# Tuning an antibody Fv against an archaeal winged helix protein

The target was an ArnR1-like winged helix-turn-helix domain-containing protein from Archaea. Its binding site was a largely helical surface with adjoining loops, where charged and hydrophobic side chains lay close together.

Target sequence: MRRDSKDIDAAILRIAETRVKKTQIVYQANLNFKIVKRYLARLIDDQGYLEQEDDLFQTTTRGKEFLLRYDALTSLDIPQPLLSV

Starting Fv: VH: EVQLVQSGAEVKKPGASVKVSCKASGYTSDKIAIHWVRQAPGQGLEWIGGIYPAFDFTKYRQKFQGRVTMTADTSTSTVYMELSSLRSEDTAVYYCAREAVVLLGGRPVLIVPVWGQGTLVTVSS VL: DVQVTQSPSSLSASVGDRVTITCRSSQSIDPGDIENSFSWYLHKPGKAPQLLIYETSTRASGVPDRFSGSGSGTDFTLTISSLQPEDFATYYCMQRYLGDLTFGQGTKVEIK

Here is the predicted structure of the unmutated complex.
Amino acid sequence: MRRDSKDIDAAILRIAETRVKKTQIVYQANLNFKIVKRYLARLIDDQGYLEQEDDLFQTTTRGKEFLLRYDALTSLDIPQPLLSV
Amino acid sequence: EVQLVQSGAEVKKPGASVKVSCKASGYTSDKIAIHWVRQAPGQGLEWIGGIYPAFDFTKYRQKFQGRVTMTADTSTSTVYMELSSLRSEDTAVYYCAREAVVLLGGRPVLIVPVWGQGTLVTVSS
Amino acid sequence: DVQVTQSPSSLSASVGDRVTITCRSSQSIDPGDIENSFSWYLHKPGKAPQLLIYETSTRASGVPDRFSGSGSGTDFTLTISSLQPEDFATYYCMQRYLGDLTFGQGTKVEIK
């Protein structure tokens, strides 16, 4: 099954919860350098979920908040109406 | 069925603080956010911020940064909003509101369907 | 910052009228985005706000089918096809964008 862009966003942000190099993101997220460049630009410049200092990347407070909502949505895919509303 | 019950009305003087509670009853997850929203007399709804109780993660609208603190007691399913350095323009009804996850065509989505009854906070000299 | 402009600020209508309320956002909404959604609420004095429409066009549980929502991008509409006595209230749109909640200014629907 093909990952959508939000699944790739979450993977990158989870890897970068500690400071990491771009190569660690490429290998651990099972991506290539061409794809990673596009995602890093969006996560840093458009979303503000990721920040860069020198050659290290780290997930921001906004990025951690996204991960919380992403995990809530993906962990609650069970038919338990008592967990919602 | 989830219900939110808030603490009672408060009357405060300028410069004081107020702490409003919001208790969830029924089956609920502390991994879902609780938001605080207020309405001043003659005004619309205004978001203050929110808290994820399971993670002790808070987020405040910039306007309130430095004056608001949100906390949670997960053992009692209660969240609190404290607003300090009160001014007359802080007179409002304060609501807590809980997120929920529902399925839309098999896809989970976040909505904000459950609201407390509101707590009137009056700030008068 | 996201800005949501709601219009009209008030309107007068009779029972049975069709009512249309609009909101325009400074930030476009992509369908299905988990961080970007649009909702409508009904609010009466002394009562909690009531969710009417979520995800642009989906009625919340128990909401009558005379309420409908539509829109895309930056422009969103709530329609009440035949106004009932219980529908005289203030209506708010709300955008959730990148984790922030933004309400429109509200539309007071009054009896003519």

HC and LC mark residues of the binder's heavy and light chains, numbered sequentially along each chain rather than by an antibody convention. Every structure and every change in binding was computed, not measured.

## 1. LC D33N

LC Asp33, in CDR-L1, formed a salt bridge with target Lys6. When it became asparagine, computed binding went down, and the mutant could not be placed reliably on the target. Asparagine is similar in size but uncharged, so the lost attraction to lysine was the likely cause. Aspartate stayed.

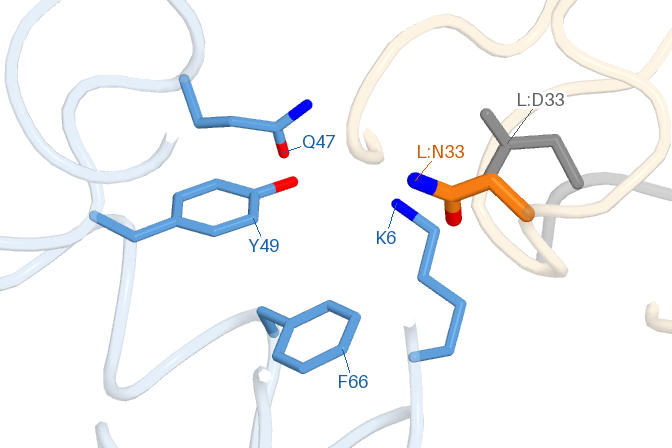
LC D33N overlaid on the earlier pose, with the old side chain gray, the new one orange, and target Lys6, Gln47, Tyr49 and Phe66 blue. The close-ups each come from a single predicted structure, whose polar contacts are dashed; a bond that most other predictions lack is treated as absent in the text.

## 2. HC F55Y

HC Phe55, in CDR-H2, rested against target Leu68. Tyrosine here was predicted to be beneficial, and this mutant became the running best. The ring still met Leu68, while HC Tyr52 gained contact with target Glu65 and LC Ile34 traded target Phe66 and Tyr70 for Lys6. The new hydroxyl had no evident partner, so the local contacts did not explain the gain.

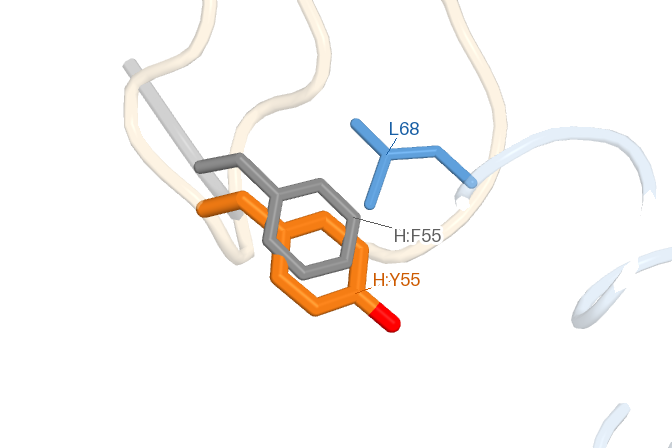
HC F55Y beside target Leu68.

## 3. HC F57W

Tryptophan replaced HC Phe57, a CDR-H2 residue lying across target Thr61, Glu65 and Leu68. Computed binding fell, and the edit was dropped. The indole touched Glu65 and Leu68 but not Thr61, and the binder shifted, suggesting that the larger ring fitted this patch poorly.

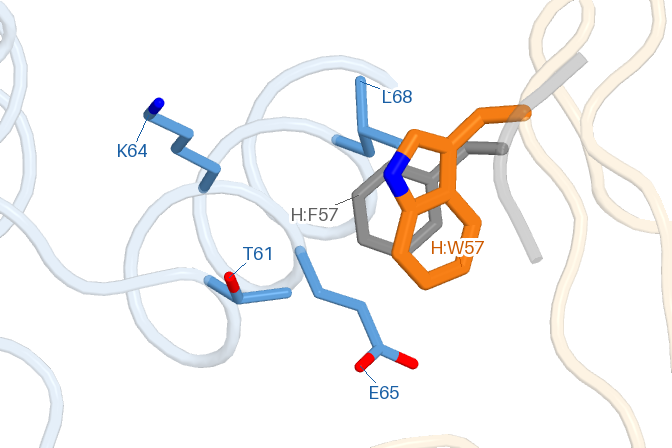
HC F57W with target Thr61, Lys64, Glu65 and Leu68.

## 4. HC F57Y

The same phenylalanine, on target Thr61, Glu65 and Leu68, next became tyrosine. The edit was predicted to be neutral and was not kept. In a shifted pose, HC Tyr57 hydrogen-bonded to Glu65 but left Thr61, and LC Leu98 lost its backbone hydrogen bond to target Arg62. Gains and losses may have cancelled.

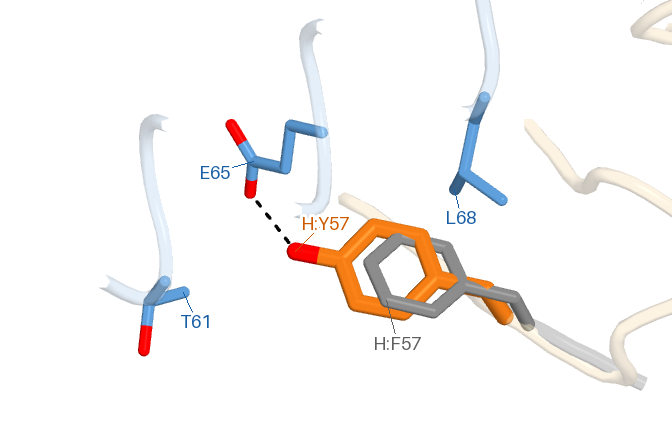
HC F57Y with target Thr61, Glu65 and Leu68, the old binder overlaid on the new pose.

## 5. LC L98F

LC Leu98, in CDR-L3, made a backbone hydrogen bond to target Arg62. Phenylalanine left computed binding about level, so leucine remained. The ring lay against target Tyr49 and Arg62, but the binder moved and the hydrogen bond disappeared, perhaps offsetting the added packing.

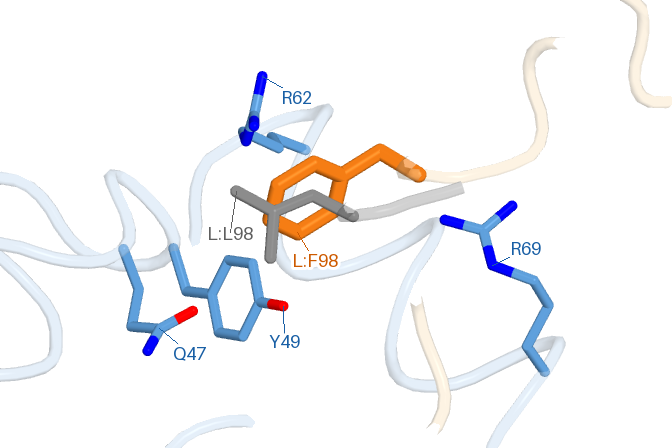
LC L98F among target Gln47, Tyr49, Arg62 and Arg69.

## 6. LC E35R

LC Glu35, in CDR-L1, formed a salt bridge with target Arg69, hydrogen-bonded to Tyr49 and touched both Tyr49 and Phe66. Arginine in its place was predicted to be strongly deleterious and was rejected. No dependable pose emerged. Losing the carboxylate probably broke both polar links, and a positive charge near Arg69 may have added repulsion.

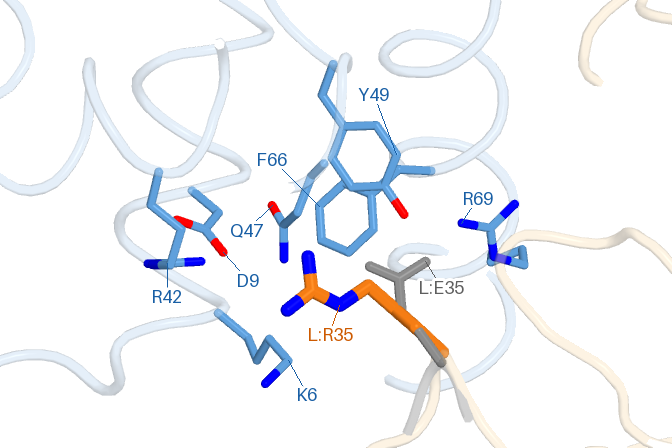
LC E35R overlaid on the earlier pose, near target Lys6, Tyr49, Phe66 and Arg69.

## 7. HC V102K

HC Val102, in CDR-H3, had no consistent contact with the target. With lysine there, computed binding went down, so valine was retained. The mutant's placement was uncertain, and contacts offered no explanation. A long, charged side chain may have disturbed the loop's shape.

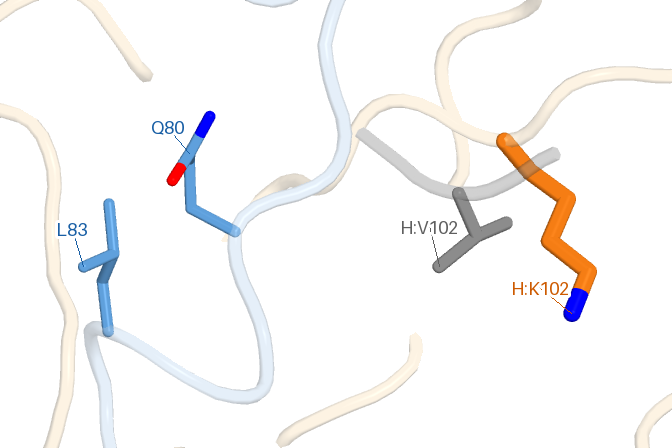
HC V102K with target Gln80 and Leu83.

## 8. HC Y52Q

Glutamine replaced HC Tyr52 of CDR-H2, which sat against target Glu65, Leu68 and Arg69 and hydrogen-bonded to Glu65. Computed binding dropped sharply, and the running best stood. The mutant had no well-defined pose. Glutamine can also form hydrogen bonds, so the broad aromatic surface was probably the greater loss.

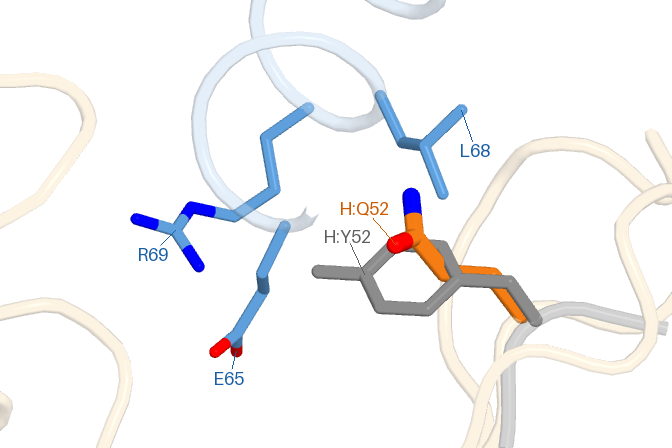
HC Y52Q with target Glu65, Leu68 and Arg69.

## 9. LC S61Y

LC Ser61, in CDR-L2, lacked a regular partner on the target. Its change to tyrosine was predicted to be neutral and was not carried forward. The ring reached target Val85, the last residue of the sequence, which may have been too mobile to offer much grip.

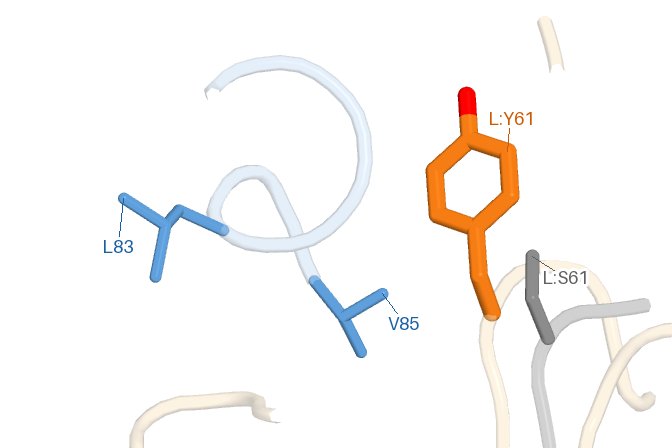
LC S61Y near target Leu83 and Val85.

## 10. HC I32L

HC Ile32, in CDR-H1, only grazed target Ala72. Exchanging it for leucine raised computed binding and gave a new running best. Leucine likewise just brushed Ala72, but HC Val101 now met target Ile78. Moving the side chain's branch point may have let the neighbouring CDR-H3 settle against the target.

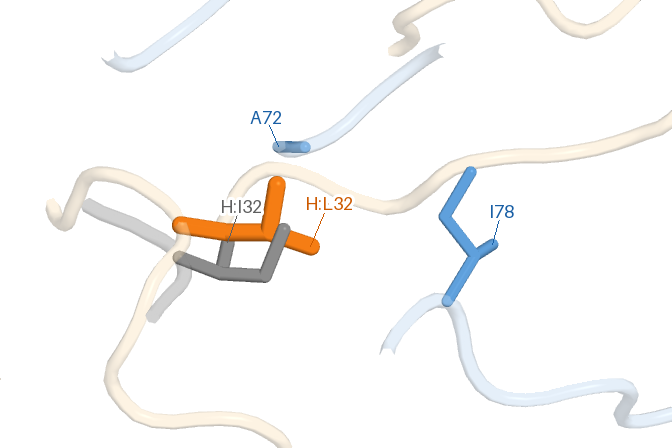
HC I32L with target Ala72 and Ile78.

## 11. HC Y27W

HC Tyr27, in CDR-H1, leaned on target Pro79. Tryptophan sent computed binding steeply down and was discarded. It found no lasting contact, and as the binder shifted, HC Tyr52 left target Glu65 and HC Phe57 left target Thr61. Aromatic rings often pack well against proline, but the indole was apparently too bulky here.

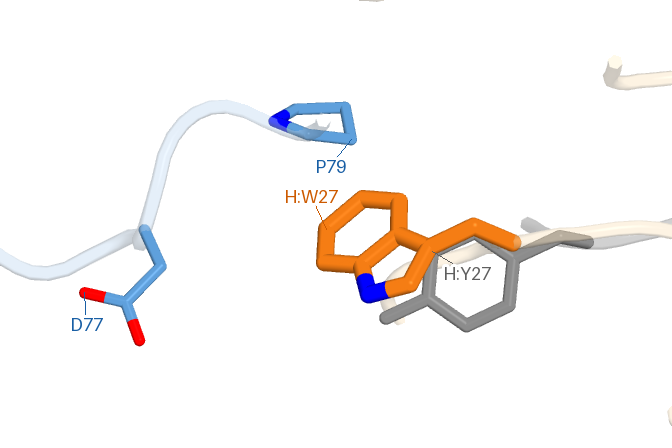
HC Y27W near target Asp77 and Pro79.

## 12. LC E35I

Isoleucine replaced LC Glu35, which still paired with target Arg69, hydrogen-bonded to Tyr49 and touched Phe66. This mutant was predicted to be strongly deleterious, so glutamate stayed. In an altered pose, isoleucine kept only the Phe66 contact. Together with LC E35R, this suggested that the position needed its carboxylate and that hydrophobic contact was no substitute.

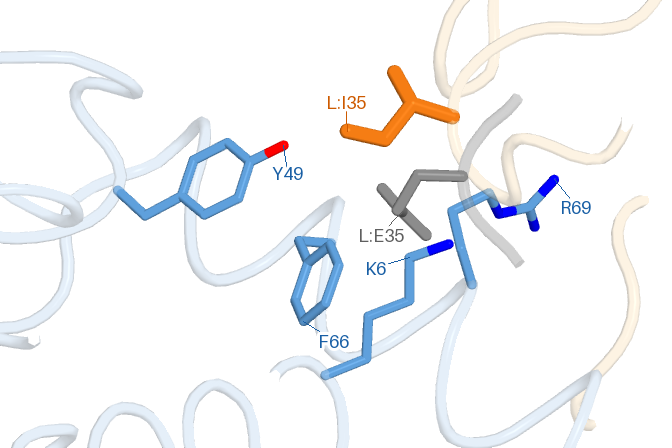
LC E35I among target Lys6, Tyr49, Phe66 and Arg69.

## 13. HC F57Y

HC Phe57, still on target Thr61, Glu65 and Leu68, again became tyrosine, now alongside HC Leu32. Computed binding went down, and phenylalanine was kept. As before, tyrosine hydrogen-bonded to Glu65 and left Thr61 as the binder moved. This time the contact between HC Val101 and target Ile78 was also lost, which may explain why a previously neutral edit now carried a cost.

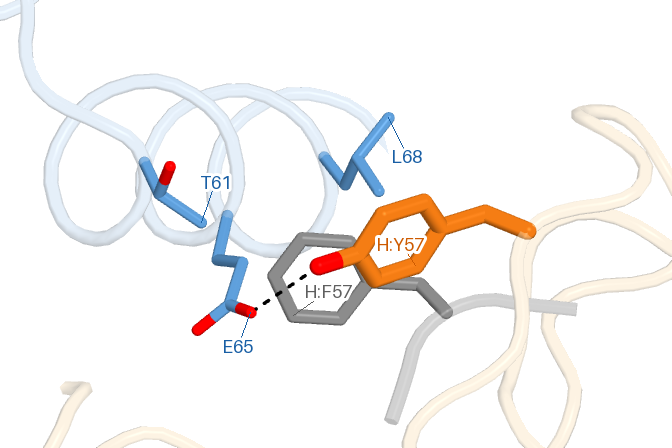
HC F57Y beside target Thr61, Glu65 and Leu68.

## 14. LC G99T

LC Gly99, in CDR-L3, made only glancing contact with target Glu65 and Arg69. With threonine, computed binding rose substantially, and the mutant became the running best. The new side chain pressed against Glu65 and hydrogen-bonded to it, while framework residue LC Asp1 gained a salt bridge with target Arg62. Filling the space beside Glu65 probably helped outweigh the loss of contacts from HC Tyr52 to Glu65 and from HC Phe57 to target Thr61.

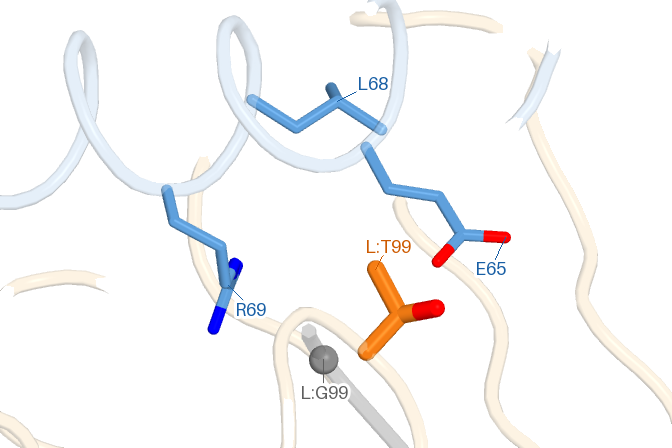
LC G99T with target Glu65, Leu68 and Arg69, the old binder overlaid on the new pose.

## 15. LC T99V

LC Thr99, which touched and hydrogen-bonded to target Glu65, became the similarly shaped valine. The edit was predicted to be neutral, and threonine remained. Valine preserved the packing without the hydrogen bond, implying that a small branched side chain mattered more than the hydroxyl.

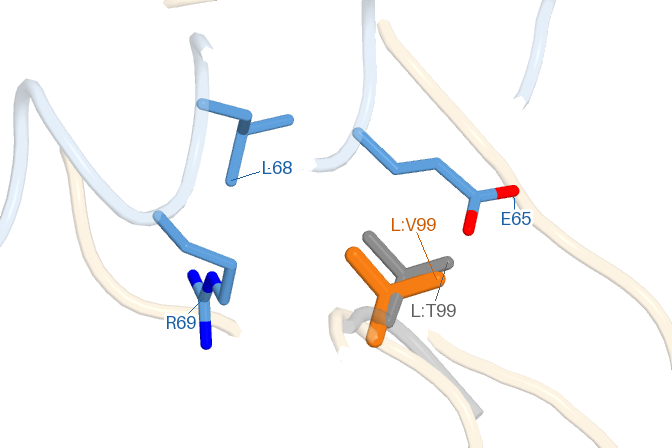
LC T99V with target Glu65, Leu68 and Arg69.

## What the predictions favored

The best design overall carried HC I32L + HC F55Y + LC G99T. Its computed binding was far above that of the start, and its interface was predicted with confidence.

Final Fv: VH: EVQLVQSGAEVKKPGASVKVSCKASGYTSDKLAIHWVRQAPGQGLEWIGGIYPAYDFTKYRQKFQGRVTMTADTSTSTVYMELSSLRSEDTAVYYCAREAVVLLGGRPVLIVPVWGQGTLVTVSS VL: DVQVTQSPSSLSASVGDRVTITCRSSQSIDPGDIENSFSWYLHKPGKAPQLLIYETSTRASGVPDRFSGSGSGTDFTLTISSLQPEDFATYYCMQRYLTDLTFGQGTKVEIK

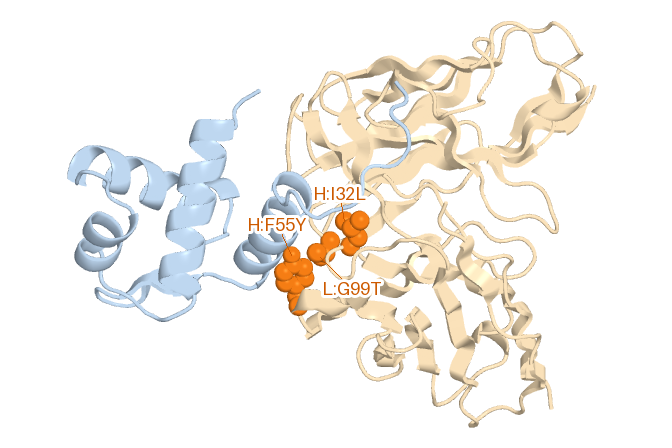
The final complex, with the target pale blue, the binder pale orange and the side chains that differ from the start as orange spheres.

The predictions favored aromatic rings along target Glu65, Leu68 and Arg69: tyrosine at HC 52 and 55, and phenylalanine at HC 57. They also favored a small branched residue at LC 99 against Glu65, tyrosine at HC 27 against target Pro79, and leucine at HC 32. LC Ile34 and HC Leu110, neither of them varied, covered the hydrophobic surface around target Leu73.

Facing the target's basic residues, acidic side chains were preferred at LC 33 and especially LC 35. In the final model, LC Glu35 paired with target Lys6 and hydrogen-bonded to Gln47 and Tyr49, while HC Glu99 paired with target Arg69, and LC Asp1 and Asp100 with target Arg62.

Larger rings at LC 61 and 98 brought no predicted benefit. The changes the predictions disfavored were removing either of those CDR-L1 carboxylates, losing the ring at HC 52, putting lysine at HC 102, and enlarging HC 27 or 57 to tryptophan.